Substitutions in a minibinder against a phospholipase D-like domain-containing protein

Target, from Picosynechococcus: MAKFLTTSGTSYHIEQIIIGAKTNIILLSPYLFLSRTLLERLQDAERRNIKIVVVYSQNKLRQAEIEVVRNFKNLDILYSPNLHAKCYFNEQEMIITSMNMYEFSEKNNREMGILINRQEDNQIYVDTCREVKSILAAAQRCDATGEPLASPPQTSEQNTVSQDNQVTETKAFCIRCRGDIPLNTHRPLCSKCYVAWVKFKNRKHPEKYCHQCGLEVKTSLVKPICKTCFAANKA

Starting binder, 72 residues: DEEEDAEDEEELAFLRYARRQNRARIAAGVGDPALDEFQGILIELEELNVKQRLDRRAEARGGKPRYARLLQ

Computed backbone of the complex, before any changes:
């Protein structure tokens, strides 16, 4: 169940969100000042090949921070002009709090937070993720210095008519061990094989099976379905 | 590099299919809703990342970006 956090608890658990991430870290904060401790944790996450997303609205990274994160391969920075929320999460846990991401100790600021677990607090996590998607849709990508990258064009590609009327728990195959898993092309590895796969630190690491049909064919996490199955699913 | 572009275009096509699949799972209410919503965020961000790689290579060759436009 959700846990109430004081100032020190919030600070501790923001750090644990970064340390405990297995795949992704998403950080929303109006003020983007990274304490030395948080910066070190983000460097550790980068070395573990964790994808890091930062969304801000007011202040940019300082020069010392820019010099550190400039070399990150897994960092996305987005500017959202109306963002005032402070929300920090990974694929397992989430914090919604009053606390900005900046250098501090327990300096008499009174902060509150709520620690949310994805499995135990499922609906809160769902609702927050939906809001984050909306925020990101309106956000502008930036480089590490805070300079805007060009806005993504609205694609003329409007594949809005979905004919997936029978979306059910369709069986599929782990691309590594061929074990039975649900059809989900974004999660084409079973839990056991995923743990092994992370150690290769390569999203394109070659695997052995088509996620959809189970045929022995070269696949990877980023291309998990054979050409025949993919062609059959288009349109 | 033409080979890298072709690989990235194929990856983008898989991501678009994964996005449609993810949206359909959410609409149908199957699986773990919180995980599906989180995955939705990740899929969209990965699409943007691949688009950016394609645009950067095009610009490095003196071409125009396909997926981005200059801020006015």

The binder's first helix lies along target Lys223, Ile225 and Phe230. Its second crosses a hydrophobic surface that includes target Ile26, Val53 and Phe89, with Arg130 and Lys133 nearby. All structures and binding outcomes here are computed predictions, not measurements. Each mutant is made from and compared with the reference, the best design so far.

1. Q: Binder Lys51, in helix 2, has no steady target contact. What does K51M do? A: Predicted affinity increases, and this mutant becomes the reference. Met51 also lacks a steady partner, while binder Phe38 gains target Ile26 and binder Leu45 gains target Leu78. The benefit may be indirect.

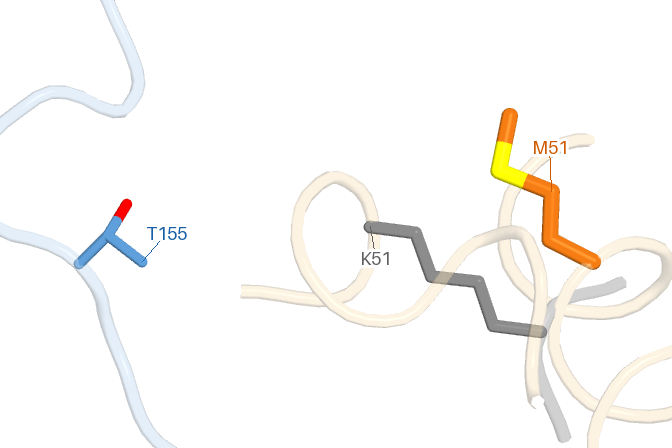
K51M near target Thr155, with the old side chain gray, the new one orange and target residues blue. Only one of the repeated predictions is pictured each time, with dashes for its possible hydrogen bonds; the discussion ignores those that don't recur across predictions.

2. Q: Binder Leu45, in helix 2, rests against target Val53, Asp76 and Leu78. How does L45D fare? A: Predicted affinity decreases sharply, and the binder cannot be placed reliably. A carboxylate probably suits neither the hydrophobic neighbors nor the negative charge of Asp76.

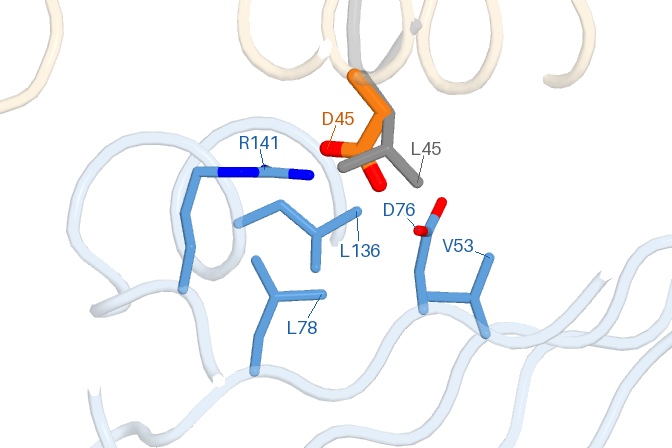
L45D overlaid on the reference pose, with target Val53, Asp76 and Leu78.

3. Q: In binder helix 2, Glu46 sits near the like-charged target Asp76, and Gln52 touches target Arg141. What follows from E46L with Q52R? A: There is a large decrease in predicted affinity, with no dependable pose. Arg52 may repel Arg141, but the two effects cannot be separated.

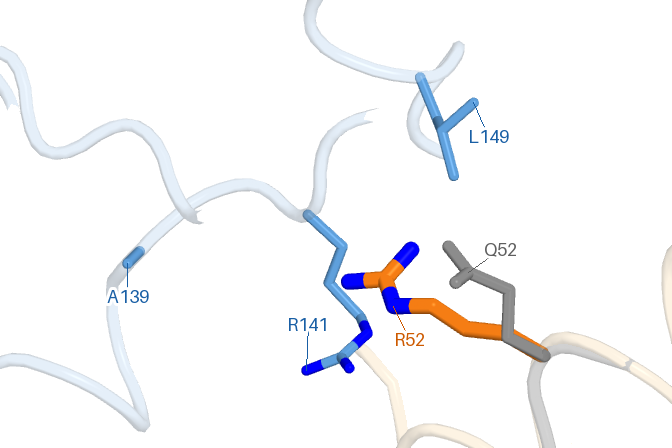
Q52R overlaid on the reference pose, with target Ala139, Arg141 and Leu149.

4. Q: Binder Ala34, early in helix 2, meets target Arg118 and Tyr125, while Ala68 in the binder's tail grazes target Pro152. What about A34F with A68V? A: Predicted affinity decreases greatly, leaving the pose uncertain. Phenylalanine may fit poorly where a methyl group sits, though Val68 could contribute.

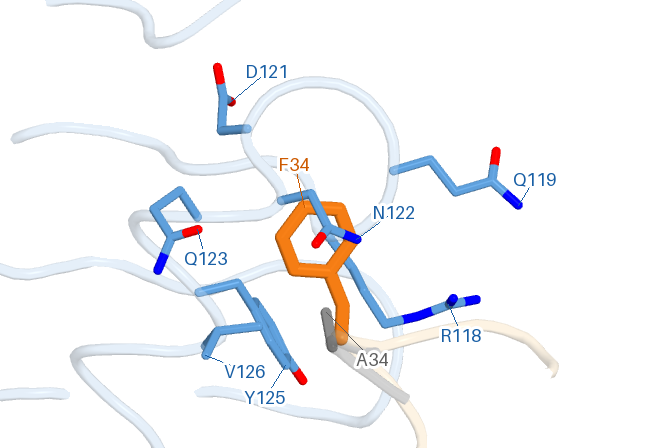
A34F overlaid on the reference pose, with target Arg118, Asn122 and Tyr125.

5. Q: Binder loop residue Asp32 forms a salt bridge with target Arg118 and a hydrogen bond with Asn122. Binder Phe38, in helix 2, nestles among target residues including Ile26, Phe89 and Tyr125. What do D32R and F38D do? A: They decrease predicted affinity steeply, and no reliable pose emerges. Reversing a paired charge and putting a carboxylate in an aromatic ring's place are both plausible causes.

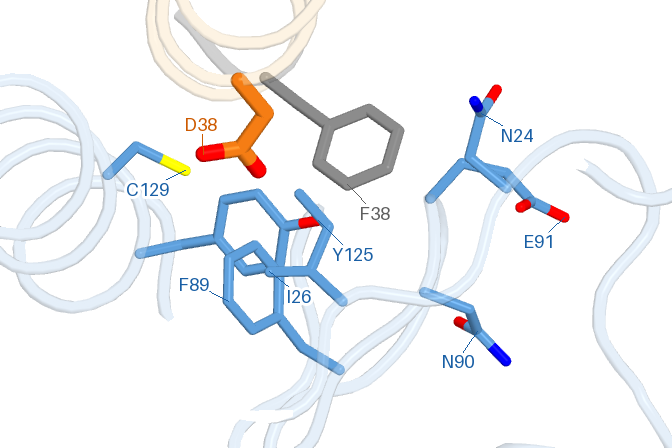
F38D overlaid on the reference pose, with target Ile26, Phe89 and Tyr125.

6. Q: Binder Glu37, in helix 2, touches target Val126 and Cys129 and forms salt bridges with Arg130 and Lys133. How does E37M compare? A: Predicted affinity decreases. The new contacts are uncertain, but neutral methionine cannot form those salt bridges, which likely accounts for the loss.

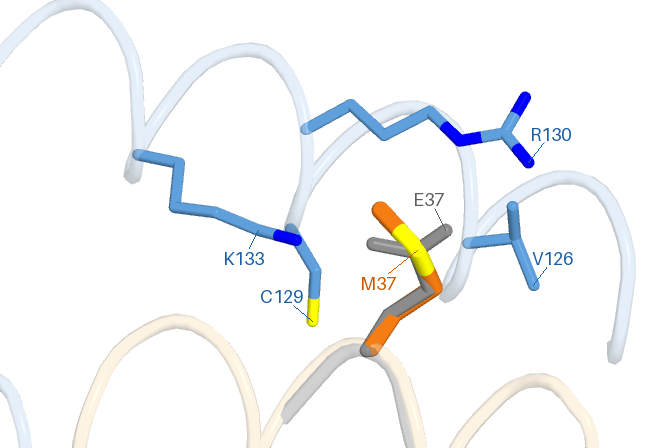
E37M overlaid on the reference pose, with target Val126, Cys129, Arg130 and Lys133.

7. Q: Binder Asp32 bonds to target Arg118 and Asn122, and binder Ala34 lies against target Arg118 and Tyr125. What happens with D32H and A34S? A: A large decrease in predicted affinity follows, without a trustworthy pose. Losing the negative charge beside Arg118 would also fit the D32R result, although neither mutant isolates it.

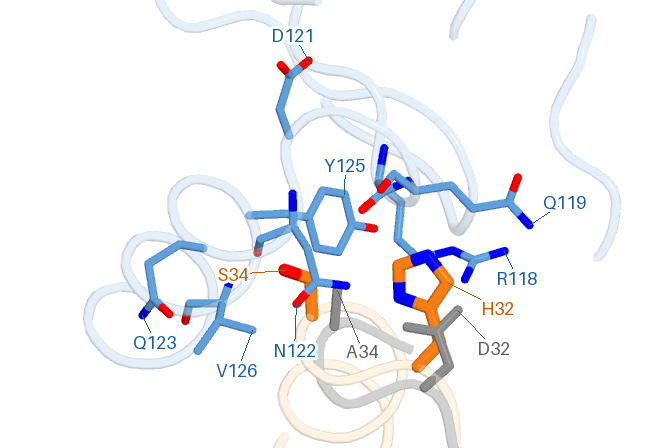
D32H and A34S overlaid on the reference pose, with target Arg118, Asn122 and Tyr125.

8. Q: Binder Ala34 adjoins target Arg118 and Tyr125, and binder Glu37 pairs with target Arg130 and Lys133. What results from A34L with E37Y? A: Predicted affinity decreases, and the binder docks differently. Leu34 now meets target Asp76, Leu78 and Arg141, and Tyr37 meets target Lys51. Added bulk and lost salt bridges may disfavor the earlier arrangement.

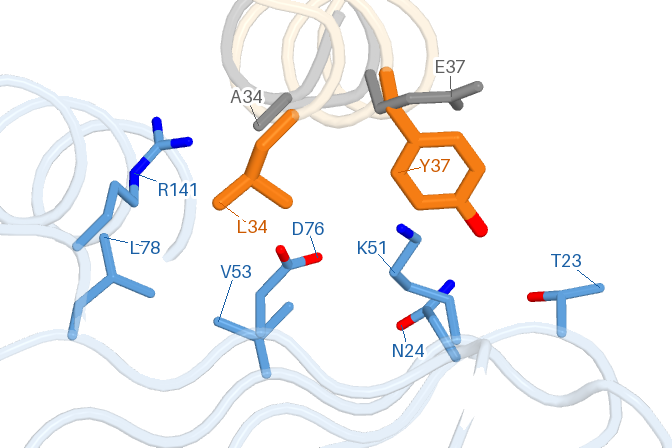
A34L and E37Y, with the old binder overlaid on the new pose, near target Lys51, Asp76, Leu78 and Arg141.

9. Q: Binder Tyr17, in helix 1, has no steady partner in the reference, and Leu48, in helix 2, only brushes target Arg141. What do Y17L and L48M do? A: Predicted affinity increases, and both join K51M in the reference. Leu17 contacts target Asn233, Met48 settles against Arg141, and binder Glu46 gains a hydrogen bond to target His186. Closer packing at either position could be responsible.

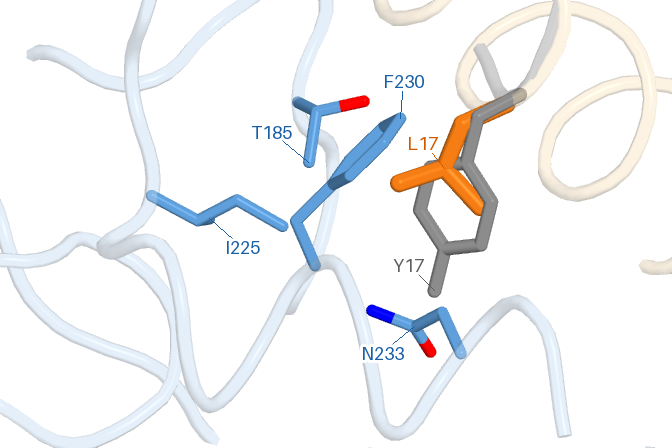
Y17L, with the old binder overlaid on the new pose, near target Phe230 and Asn233.

10. Q: In binder helix 2, Leu45 touches target Val53, Leu78 and Leu136, while Glu47 has no steady contact. How does L45A with E47I fare? A: Predicted affinity increases greatly, making this the reference. The pose shifts, Ala45 retains Val53, and Ile47 reaches target Gln140, which also hydrogen-bonds to binder Arg19. A smaller, still nonpolar residue at 45 may let the helix resettle as isoleucine adds packing, but neither is tested alone.

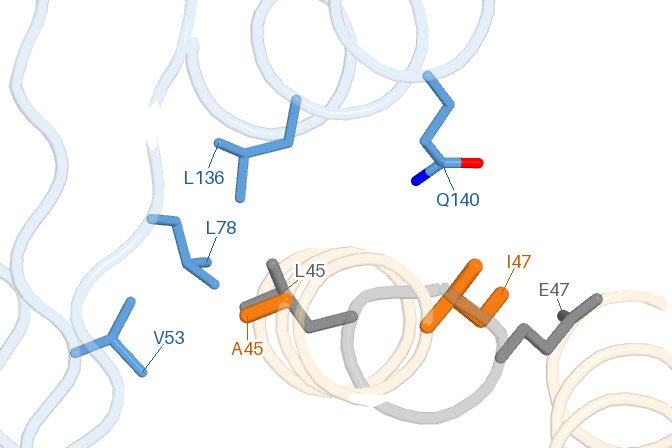
L45A and E47I with target Val53, Leu78, Leu136 and Gln140.

11. Q: Binder Ala13, in helix 1, touches target Phe230, and binder loop residue Val30 touches target Thr168. What comes of A13F with V30Q? A: Predicted affinity is about unchanged, so the reference stays. Phe13 keeps Phe230 and adds target Asn233 and Lys234, whereas Gln30 has no steady partner. Gains and losses may cancel, or both may matter little.

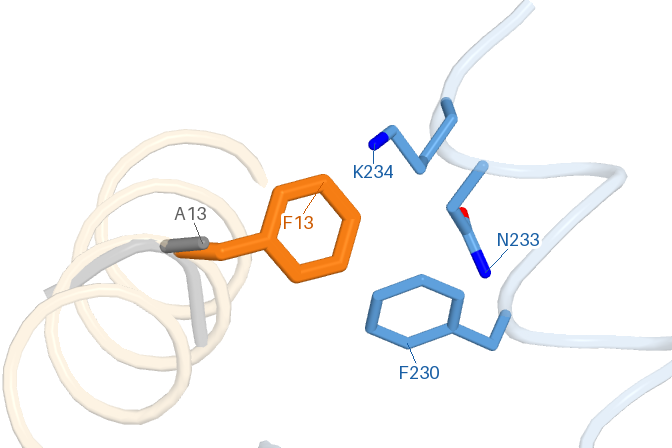
A13F with target Phe230, Asn233 and Lys234.

12. Q: Binder Phe14, in helix 1, lies against target Lys223, Pro224, Ile225 and Phe230. What does F14Y change? A: Predicted affinity holds roughly level, and the substitution is not kept. Tyrosine preserves those contacts and hydrogen-bonds to the Ile225 backbone, perhaps only repaying the cost of taking its hydroxyl out of water.

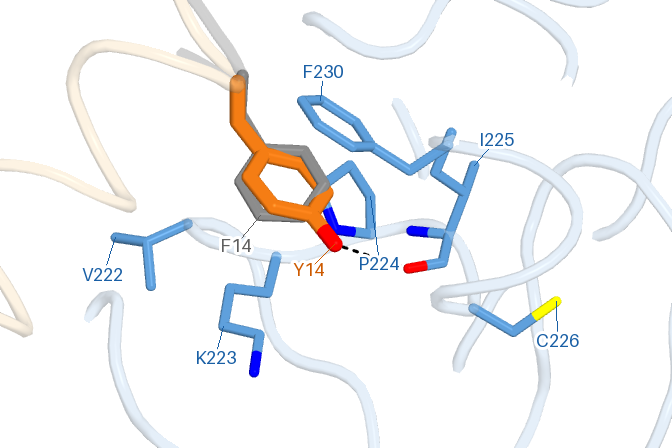
F14Y with target Lys223, Pro224, Ile225 and Phe230.

13. Q: Binder Asn22, in helix 1, skims target Lys133, and the binder's terminal Gln72 touches target Lys60. What about N22E with Q72R? A: Predicted affinity barely moves, and the reference stands. Glu22 forms a salt bridge with Lys133, while Arg72 makes backbone hydrogen bonds to target Tyr56 and Leu61 and contacts Tyr79. Competition from water and tail flexibility may limit their value.

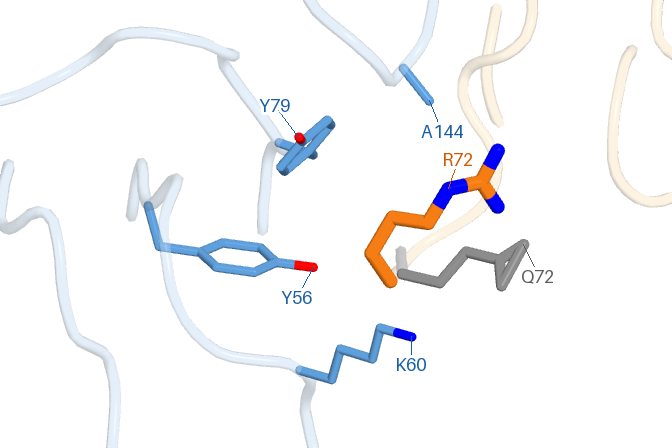
Q72R with target Tyr56, Lys60 and Tyr79.

14. Q: In binder helix 2, Leu42 touches target Asn24, and Glu46 has a hydrogen bond to target His186 and a salt bridge to target Arg203. What follows from L42A with E46W? A: Predicted affinity decreases sharply. Ala42 only grazes His186, and Trp46 leans on target Lys51 and Arg203. Lost polar bonds, lost leucine packing or both are likely responsible.

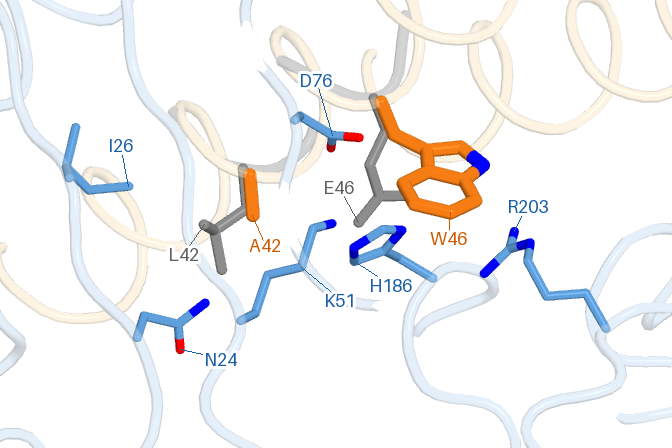
L42A and E46W with target Asn24, Lys51, His186 and Arg203.

15. Q: Binder Gly40, in helix 2, lightly touches target Lys133, and Leu70 in the binder's tail brushes target Tyr56. How does G40Q with L70V compare? A: The pair greatly decreases predicted affinity. Gln40 contacts Lys133, Val70 has no steady partner, and binder Arg19 and Ile47 lose target Glu157 and Gln140, respectively. A side chain at 40 may disturb the helix's seating, though Val70 could share the blame.

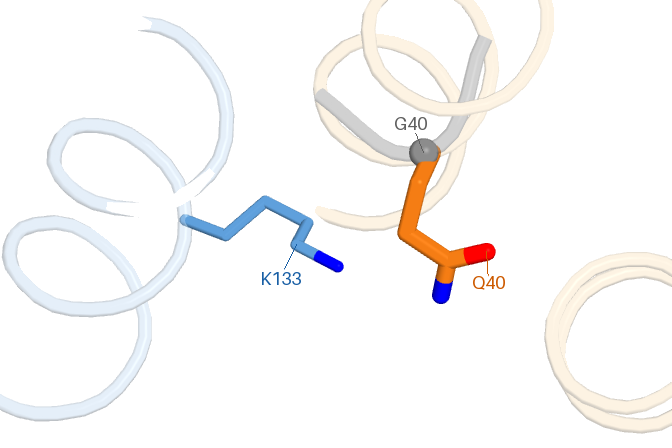
G40Q with target Lys133.

16. Q: Binder Ala13 rests on target Phe230. What does A13L do? A: Predicted affinity stays about the same, and alanine is retained. Leu13 touches the same ring, suggesting, as with Phe13, that extra bulk is tolerated but adds little.

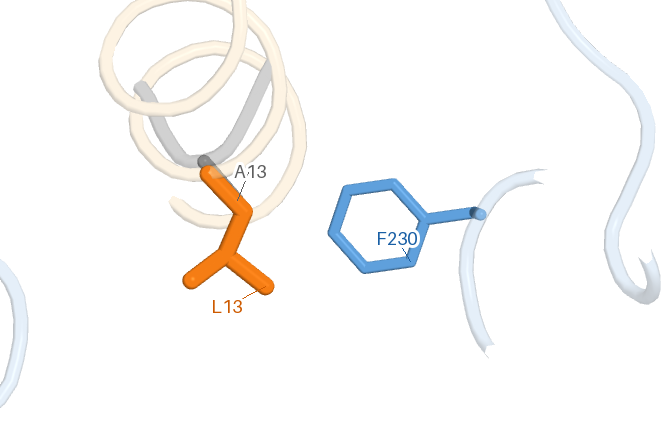
A13L with target Phe230.

The best design overall is mutant 10, which carries Y17L, L45A, E47I, L48M and K51M. Its predicted affinity is far above the start's, and its interface is modelled with confidence.

Final binder: DEEEDAEDEEELAFLRLARRQNRARIAAGVGDPALDEFQGILIEAEIMNVMQRLDRRAEARGGKPRYARLLQ

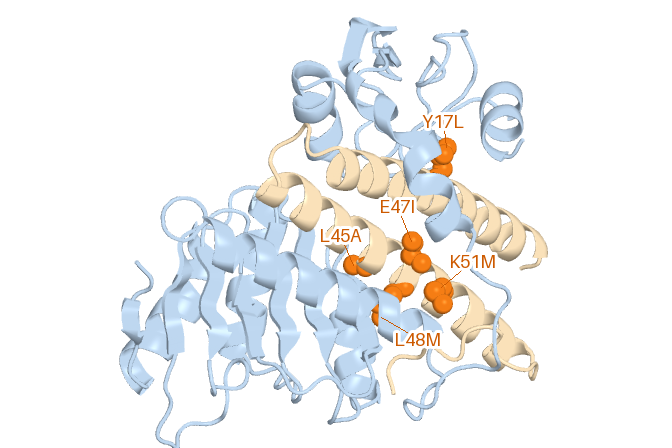
The final complex, with the target pale blue, the binder pale orange and side chains that differ from the start as orange spheres.

The predictions favor a binder with hydrophobic anchors bordered by matched charges. In the model, binder Phe38 and Ile41 cover target Ile26 and Phe89, and an aromatic ring at binder position 14 covers target Ile225 and Phe230. Glutamate is favored at binder position 37, facing target Arg130 and Lys133. Paired substitutions also suggest keeping binder Asp32, Leu42 and Glu46, the last facing target His186 and Arg203.

Along helix 2, the favored combination is a small nonpolar Ala45 against target Val53, with binder Ile47, Met48 and Met51 around target Gln140. Binder Leu17 accompanies them in helix 1. The predictions argue against aspartate at binder position 45 and, less directly, against charge at 38, arginine at 52, and replacing the small Ala34 or Gly40. Extra bulk at 13 and added polar bonds at 14, 22 and 72 bring no clear predicted gain.